Researcher: An aspartate on a helix of the Clostridium flagellar protein FliT stands out at this site, facing the arginines of a starting nanobody.

The target sequence is MIKELLEKYNKLNIDCIEAVEKDDVEKLNILLKEKDLIIGKIDNIKYTADEFKRYAQEIDLVNVENQLERVIKEKKEEVKNKIKNTAISKNAVGAYSNANFTNSGIFNKKI

The starting binder is DVQLQASGGGSVQAGGSLRLSCVASQNIFNFLIMGWYRQVPGSQRERVALIVMVSTFYAGSVEGRFTISRDNAKNSIYLQMNNLKPEDSAVYYCRAGYSDSYWGQGTQVTVSS

How is each substitution judged?

Modeller: Every effect comes from comparing predicted interfaces, so structures and outcomes alike are computed, not measured. That aspartate, target D43, forms salt bridges with binder R47 and R95 and a hydrogen bond with binder Y37.

Researcher: What happens with M53E/V54T/S99D, spanning binder loops CDR2 and CDR3?

Modeller: Predicted binding is weaker. Originally M53 touches target L61 and V62, V54 touches target E65, and S99 hydrogen-bonds to the backbone of target Y47. The variant cannot be placed reliably. A charge beside those hydrophobic residues may be costly, but the substitutions cannot be judged separately.

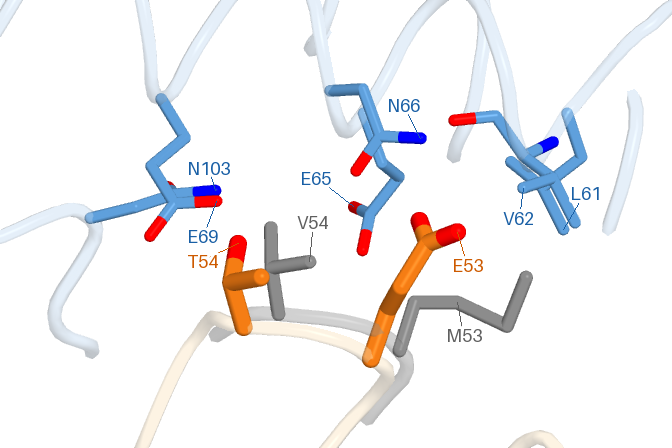
M53E/V54T laid onto the earlier pose near target L61, V62 and E65, with old side chains gray, new ones orange and target residues blue. Here and below, any dashes link polar atoms that lie close in one sampled model; the description keeps to bonds found in a majority of the models.

Researcher: And Y98M, in CDR3?

Modeller: It comes out behind the start in the prediction. Y98 lies against target Y47, T48, A49 and F52, while methionine yields no dependable pose. A flexible chain probably replaces the broad ring poorly on this aromatic patch.

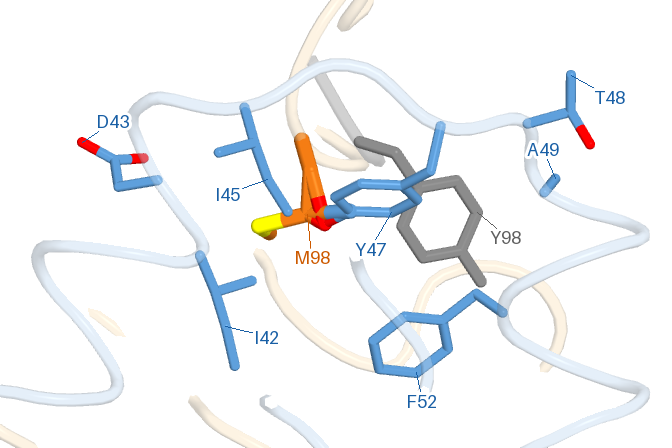
Y98M beside target Y47, T48, A49 and F52.

Researcher: What about T56Y, in CDR2?

Modeller: The modelled interaction gets stronger, making this the best design so far. T56 only grazes target S104 and G105. With tyrosine the binder shifts, resting this residue against target N100 and forming a backbone-to-backbone hydrogen bond with it. That bond needs no ring, so the benefit may lie partly in the new pose.

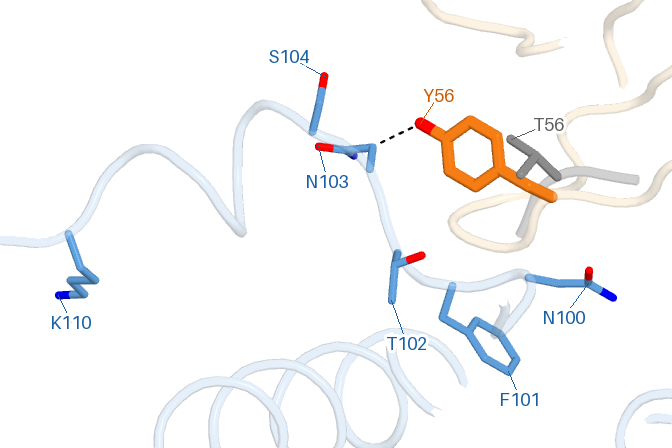
T56Y beside target N100, F101, T102 and S104.

Researcher: On that design, what does V52F do in the same loop?

Modeller: It gives a better predicted binder and is carried forward. Valine now reaches only target I39, whereas phenylalanine contacts target Y9, I39, I42 and the target's own F52. The larger ring appears to fill a hydrophobic hollow that valine leaves partly empty.

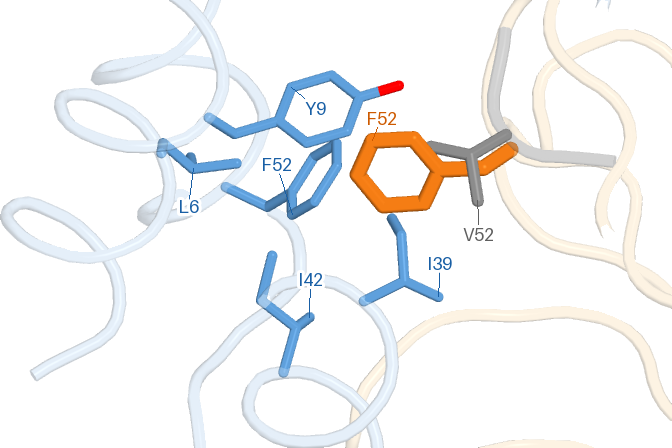
Binder V52F among target Y9, I39, I42 and F52.

Researcher: And F52L at that same binder position?

Modeller: Predicted binding is much weaker, so phenylalanine stays. Leucine retains target Y9 and I39 but loses target I42 and F52. The pose moves, and binder Y56 loses its backbone bond to target N100 and its contact with T102. Hydrophobicity alone seems insufficient without the ring's reach.

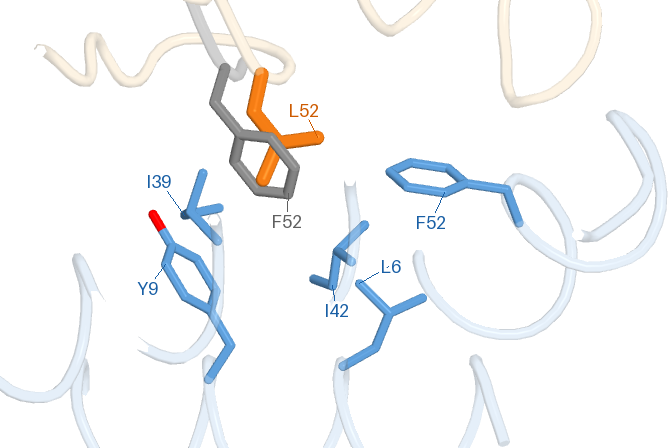
Binder F52L among target Y9, I39, I42 and F52.

Researcher: How does S99D fare alone?

Modeller: It comes out behind in the prediction. Serine hydrogen-bonds to the backbone of target I45 and Y47, while aspartate merely rests against target K46, with no salt bridge. The binder shifts and again loses its bond to target N100. A likely cause is that aspartate cannot donate a hydrogen bond as a hydroxyl can.

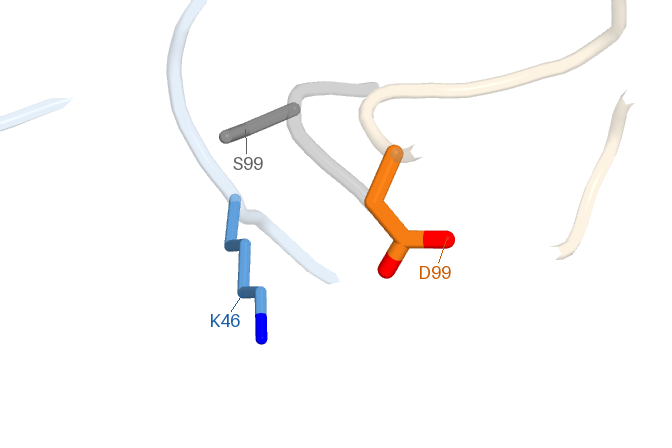
S99D near target K46, with the old binder laid onto the new pose.

Researcher: And the opposite charge, S99K?

Modeller: That is a far poorer predicted binder. Lysine loses serine's hydrogen bonds and only brushes target K46 and Y47. The shifted pose adds contacts elsewhere, but separates binder L32 from target F52 and breaks the bond to target N100. Neither charge seems to replace a small hydroxyl.

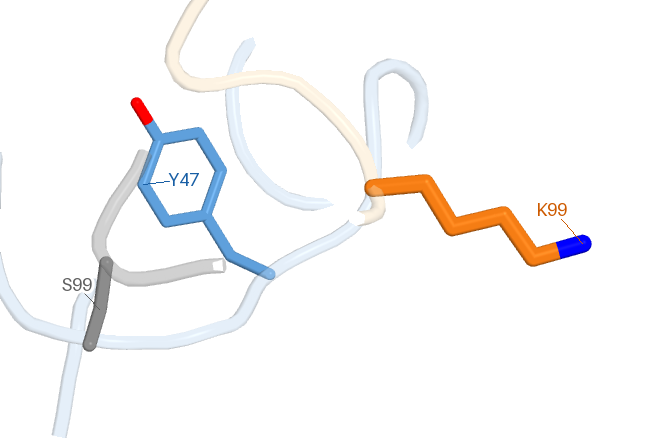
S99K near target Y47, with the old binder laid onto the new pose.

Researcher: What comes of the round with F29D/M53L/Y56T?

Modeller: It comes out ahead in the prediction and becomes the best design so far. Position 29, in CDR1, has no lasting target contact either way. L53 touches target L61 and E65, as methionine does. The restored T56 keeps the backbone pairing with target N100 and adds a side-chain hydrogen bond to that backbone, though it gives up contact with target F101 and T102. The added bond may help, but no substitution can be credited alone.

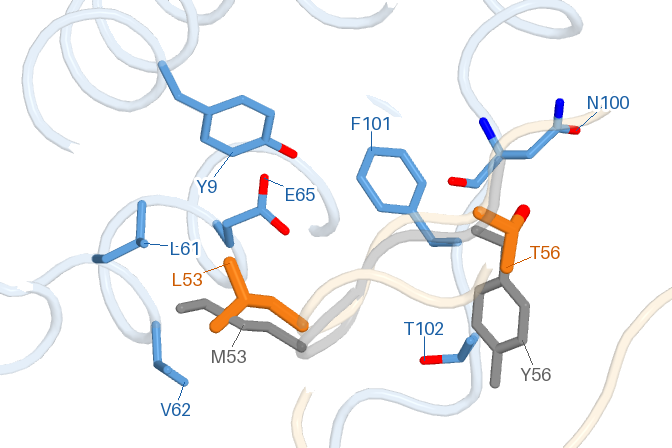
M53L/Y56T near target L61, E65 and N100.

Researcher: What about D29K/I51V/F57Y?

Modeller: The modelled interaction gets weaker. Position 29 still makes no steady contact. In CDR2, the shorter V51 loses target T102, and Y57 hydrogen-bonds to target Y9 where phenylalanine lay against it, also losing target K35. The pose shifts. Lost packing could be responsible, but the blame cannot be divided.

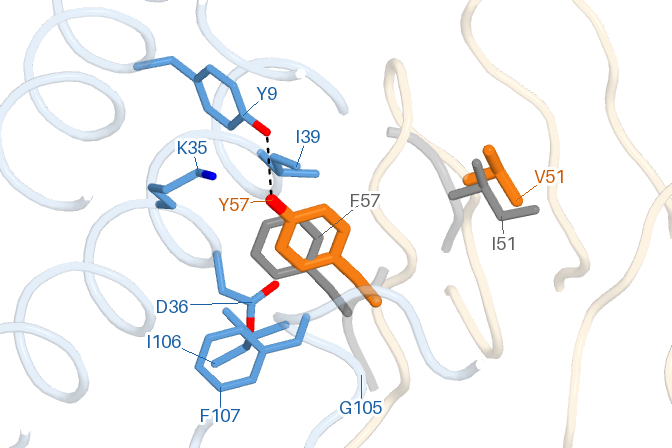
I51V/F57Y with target Y9, K35, D36 and I39.

Researcher: Does S99I change anything?

Modeller: Predicted binding is weaker. Isoleucine scarcely reaches target Y47 and cannot make serine's hydrogen bond, while binder Y98 loses target K53. As with aspartate and lysine, the missing hydroxyl is a plausible cause.

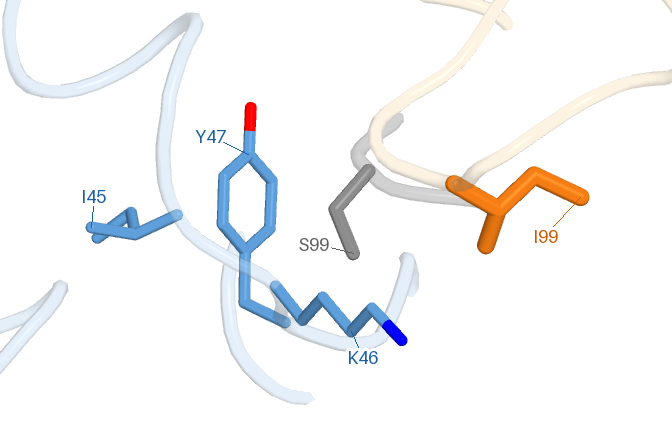
S99I beside target I45, K46 and Y47.

Researcher: And N30T, in CDR1?

Modeller: It comes out about level in the prediction, and N30 stays. Both residues only skim target K53, so there is probably little to gain or lose.

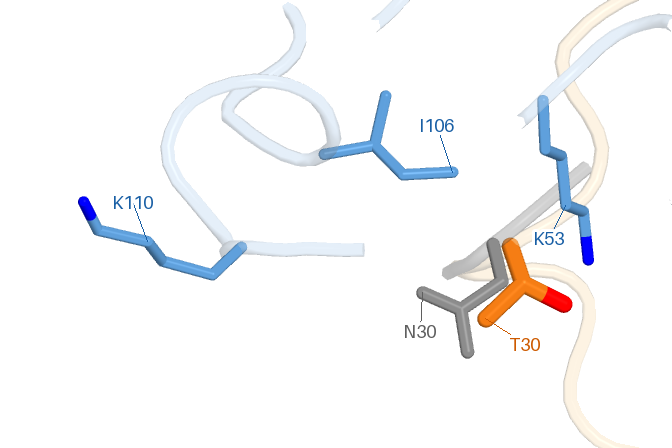
N30T with target K53, I106 and K110.

Researcher: What does V54D do?

Modeller: The modelled interaction gets far weaker. Valine nestles against target E65 and F107, and its backbone hydrogen-bonds to target E65 and T102. Aspartate leaves no trustworthy pose to inspect, but a carboxylate beside a glutamate and an aromatic ring would probably be repelled and poorly hydrated.

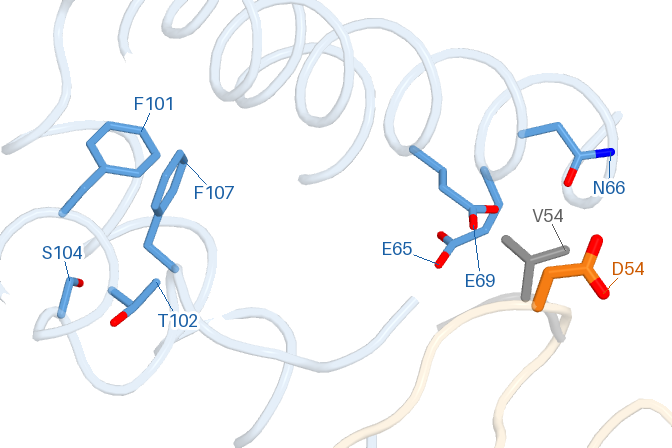
V54D near target E65, E69, T102 and F107.

Researcher: How about I33V/F57L/Y98K, across all three loops?

Modeller: It is a poorer predicted binder. V33 loses isoleucine's contact with target F52. L57 keeps target D36 and I39 but loses Y9 and K35. K98 touches only target A49, where tyrosine also covers Y47, F52 and K53. Thinner coverage of the aromatic patch would fit the Y98M result, though this round isolates nothing.

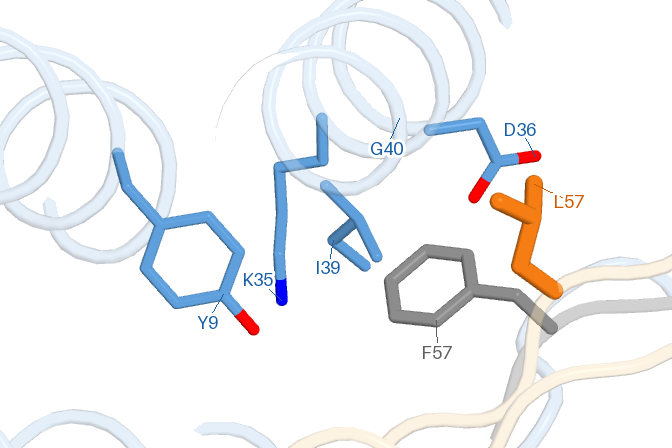
F57L beside target Y9, K35, D36 and I39.

Researcher: And F57I alone?

Modeller: Predicted binding is essentially unchanged, and F57 stays. Isoleucine holds target D36 and I39 but loses Y9 and K35. Other contacts rearrange, with binder R47 bridging to target D43 and binder S55 bonding to target Y9, which may compensate. The ring seems dispensable here.

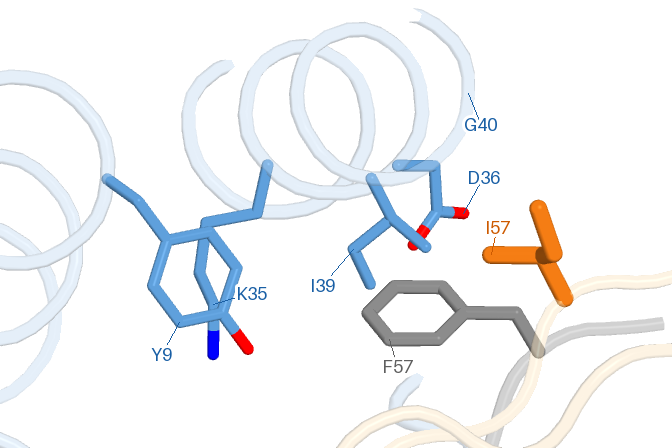
F57I beside target Y9, K35, D36 and I39.

Researcher: What about V54T by itself?

Modeller: It comes out behind in the prediction. Threonine keeps valine's contacts, adds a hydrogen bond to target E65 and reaches target E69 and I106, so the local contacts do not explain the result. Burying a hydroxyl may be costly, and elsewhere binder I33, F57 and Y98 lose target F52, Y9 and K53, respectively.

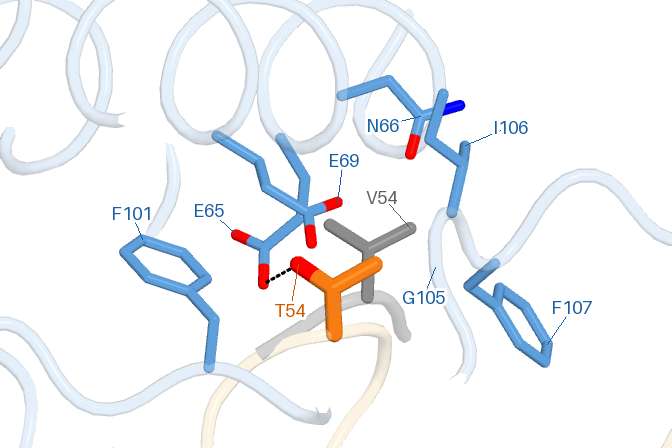
V54T near target E65, E69, I106 and F107.

Researcher: And next door, S55R?

Modeller: Predicted binding is far weaker. Serine hydrogen-bonds to target E65. Arginine instead reaches target L32 and forms a salt bridge with target D36, but sits near the like charge of K35. Binder F57 loses target Y9 and K35, and binder I33 loses target F52. Repulsion and disturbed packing may outweigh the new bridge.

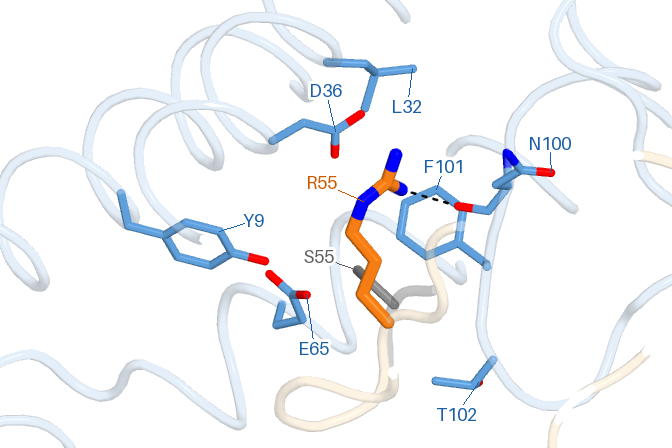
S55R with target L32, D36 and E65.

Researcher: How does L50D, at the start of CDR2, fare?

Modeller: The modelled interaction gets weaker. Either residue makes only glancing contact with target I39, but with aspartate, binder F57 loses target Y9. Leucine may support the neighbouring packing, or a charge may be unwelcome beside this hydrophobic surface.

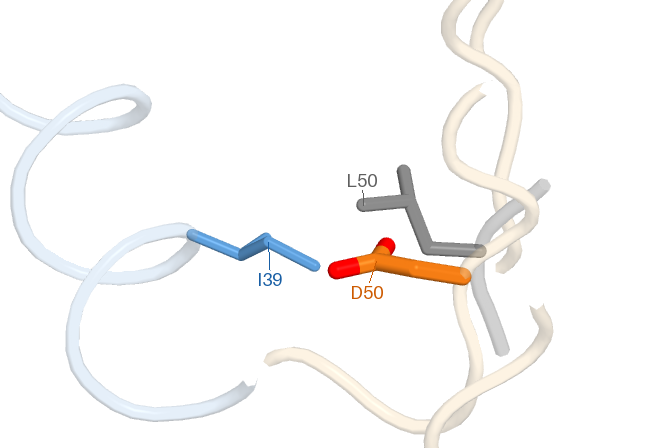
L50D near target I39.

Researcher: What happens with binder L32V/I33Y/V54W?

Modeller: It falls far behind in the prediction, with no reliable placement. Beforehand, binder L32 touches target F52, F107 and I111, I33 touches target F52, and V54 fits against target E65 and F107. The bulky rings may crowd the interface, but any of these substitutions could be responsible.

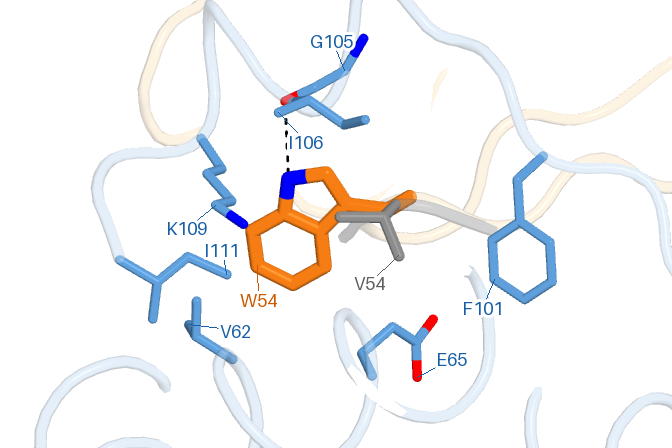
V54W near target V62, E65, F101 and I106.

Researcher: And binder L32I/L50F/S55N?

Modeller: That is a much poorer predicted binder. I32 keeps target F52 but loses F107 and I111, F50 settles against target I39, and N55 preserves the bond to target E65. The pose shifts, pulling binder I33 and Y98 off target F52. These losses may outweigh a new salt bridge from binder D100 to target K46, though their individual causes are unresolved.

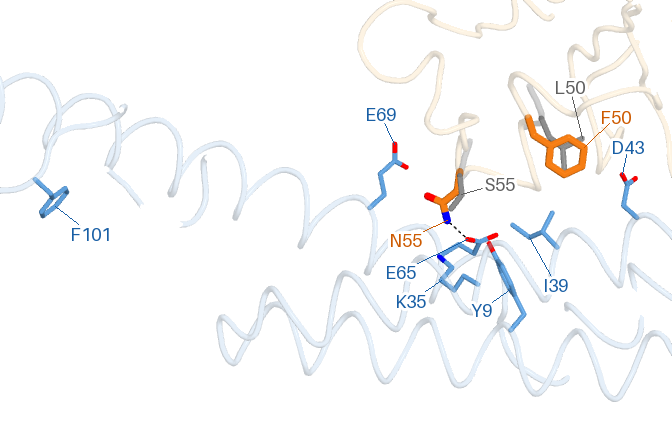
L50F/S55N with target Y9, I39, D43 and E65.

Researcher: Which design is best overall?

Modeller: The one carrying F29D/V52F/M53L, with position 56 back at threonine. Its predicted binding is far stronger than the start's, and its interface is modelled with confidence.

Its sequence is DVQLQASGGGSVQAGGSLRLSCVASQNIDNFLIMGWYRQVPGSQRERVALIFLVSTFYAGSVEGRFTISRDNAKNSIYLQMNNLKPEDSAVYYCRAGYSDSYWGQGTQVTVSS

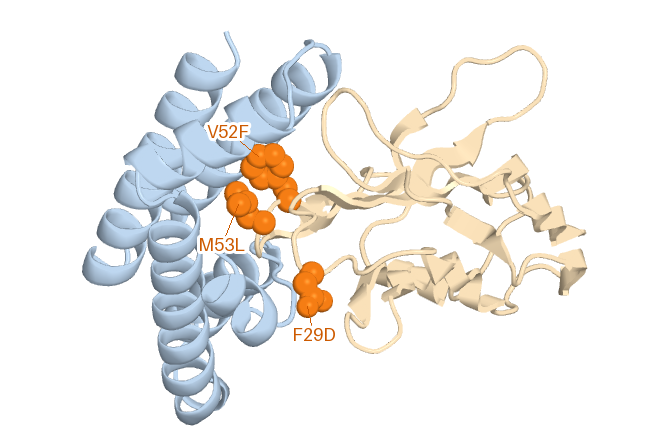
The whole final complex, with the target pale blue, the binder pale orange and side chains that differ from the start as orange spheres.

Researcher: So what does this target want from a binder?

Modeller: The predictions favor phenylalanine at binder position 52, reaching target Y9, I39, I42 and F52. Along the rest of CDR2, they favor a hydrophobic residue at 53 against target L61, a compact nonpolar valine at 54, and small hydroxyl residues at 55 and 56 to bond with target E65 and N100. Position 57 accepts phenylalanine or isoleucine.

In the other loops, binder L32, I33 and the ring of Y98 cover target F52, while S99 bonds to the backbone of target Y47. Binder Y37 and R95 hold target D43, although neither is varied here.

The predictions argue against smaller side chains at binder position 52, charge or polarity at 54, aspartate at 50, arginine at 55, and giving up the ring at 98 or the serine at 99. They favor keeping existing packing intact over adding a hydrogen bond or salt bridge that disturbs it.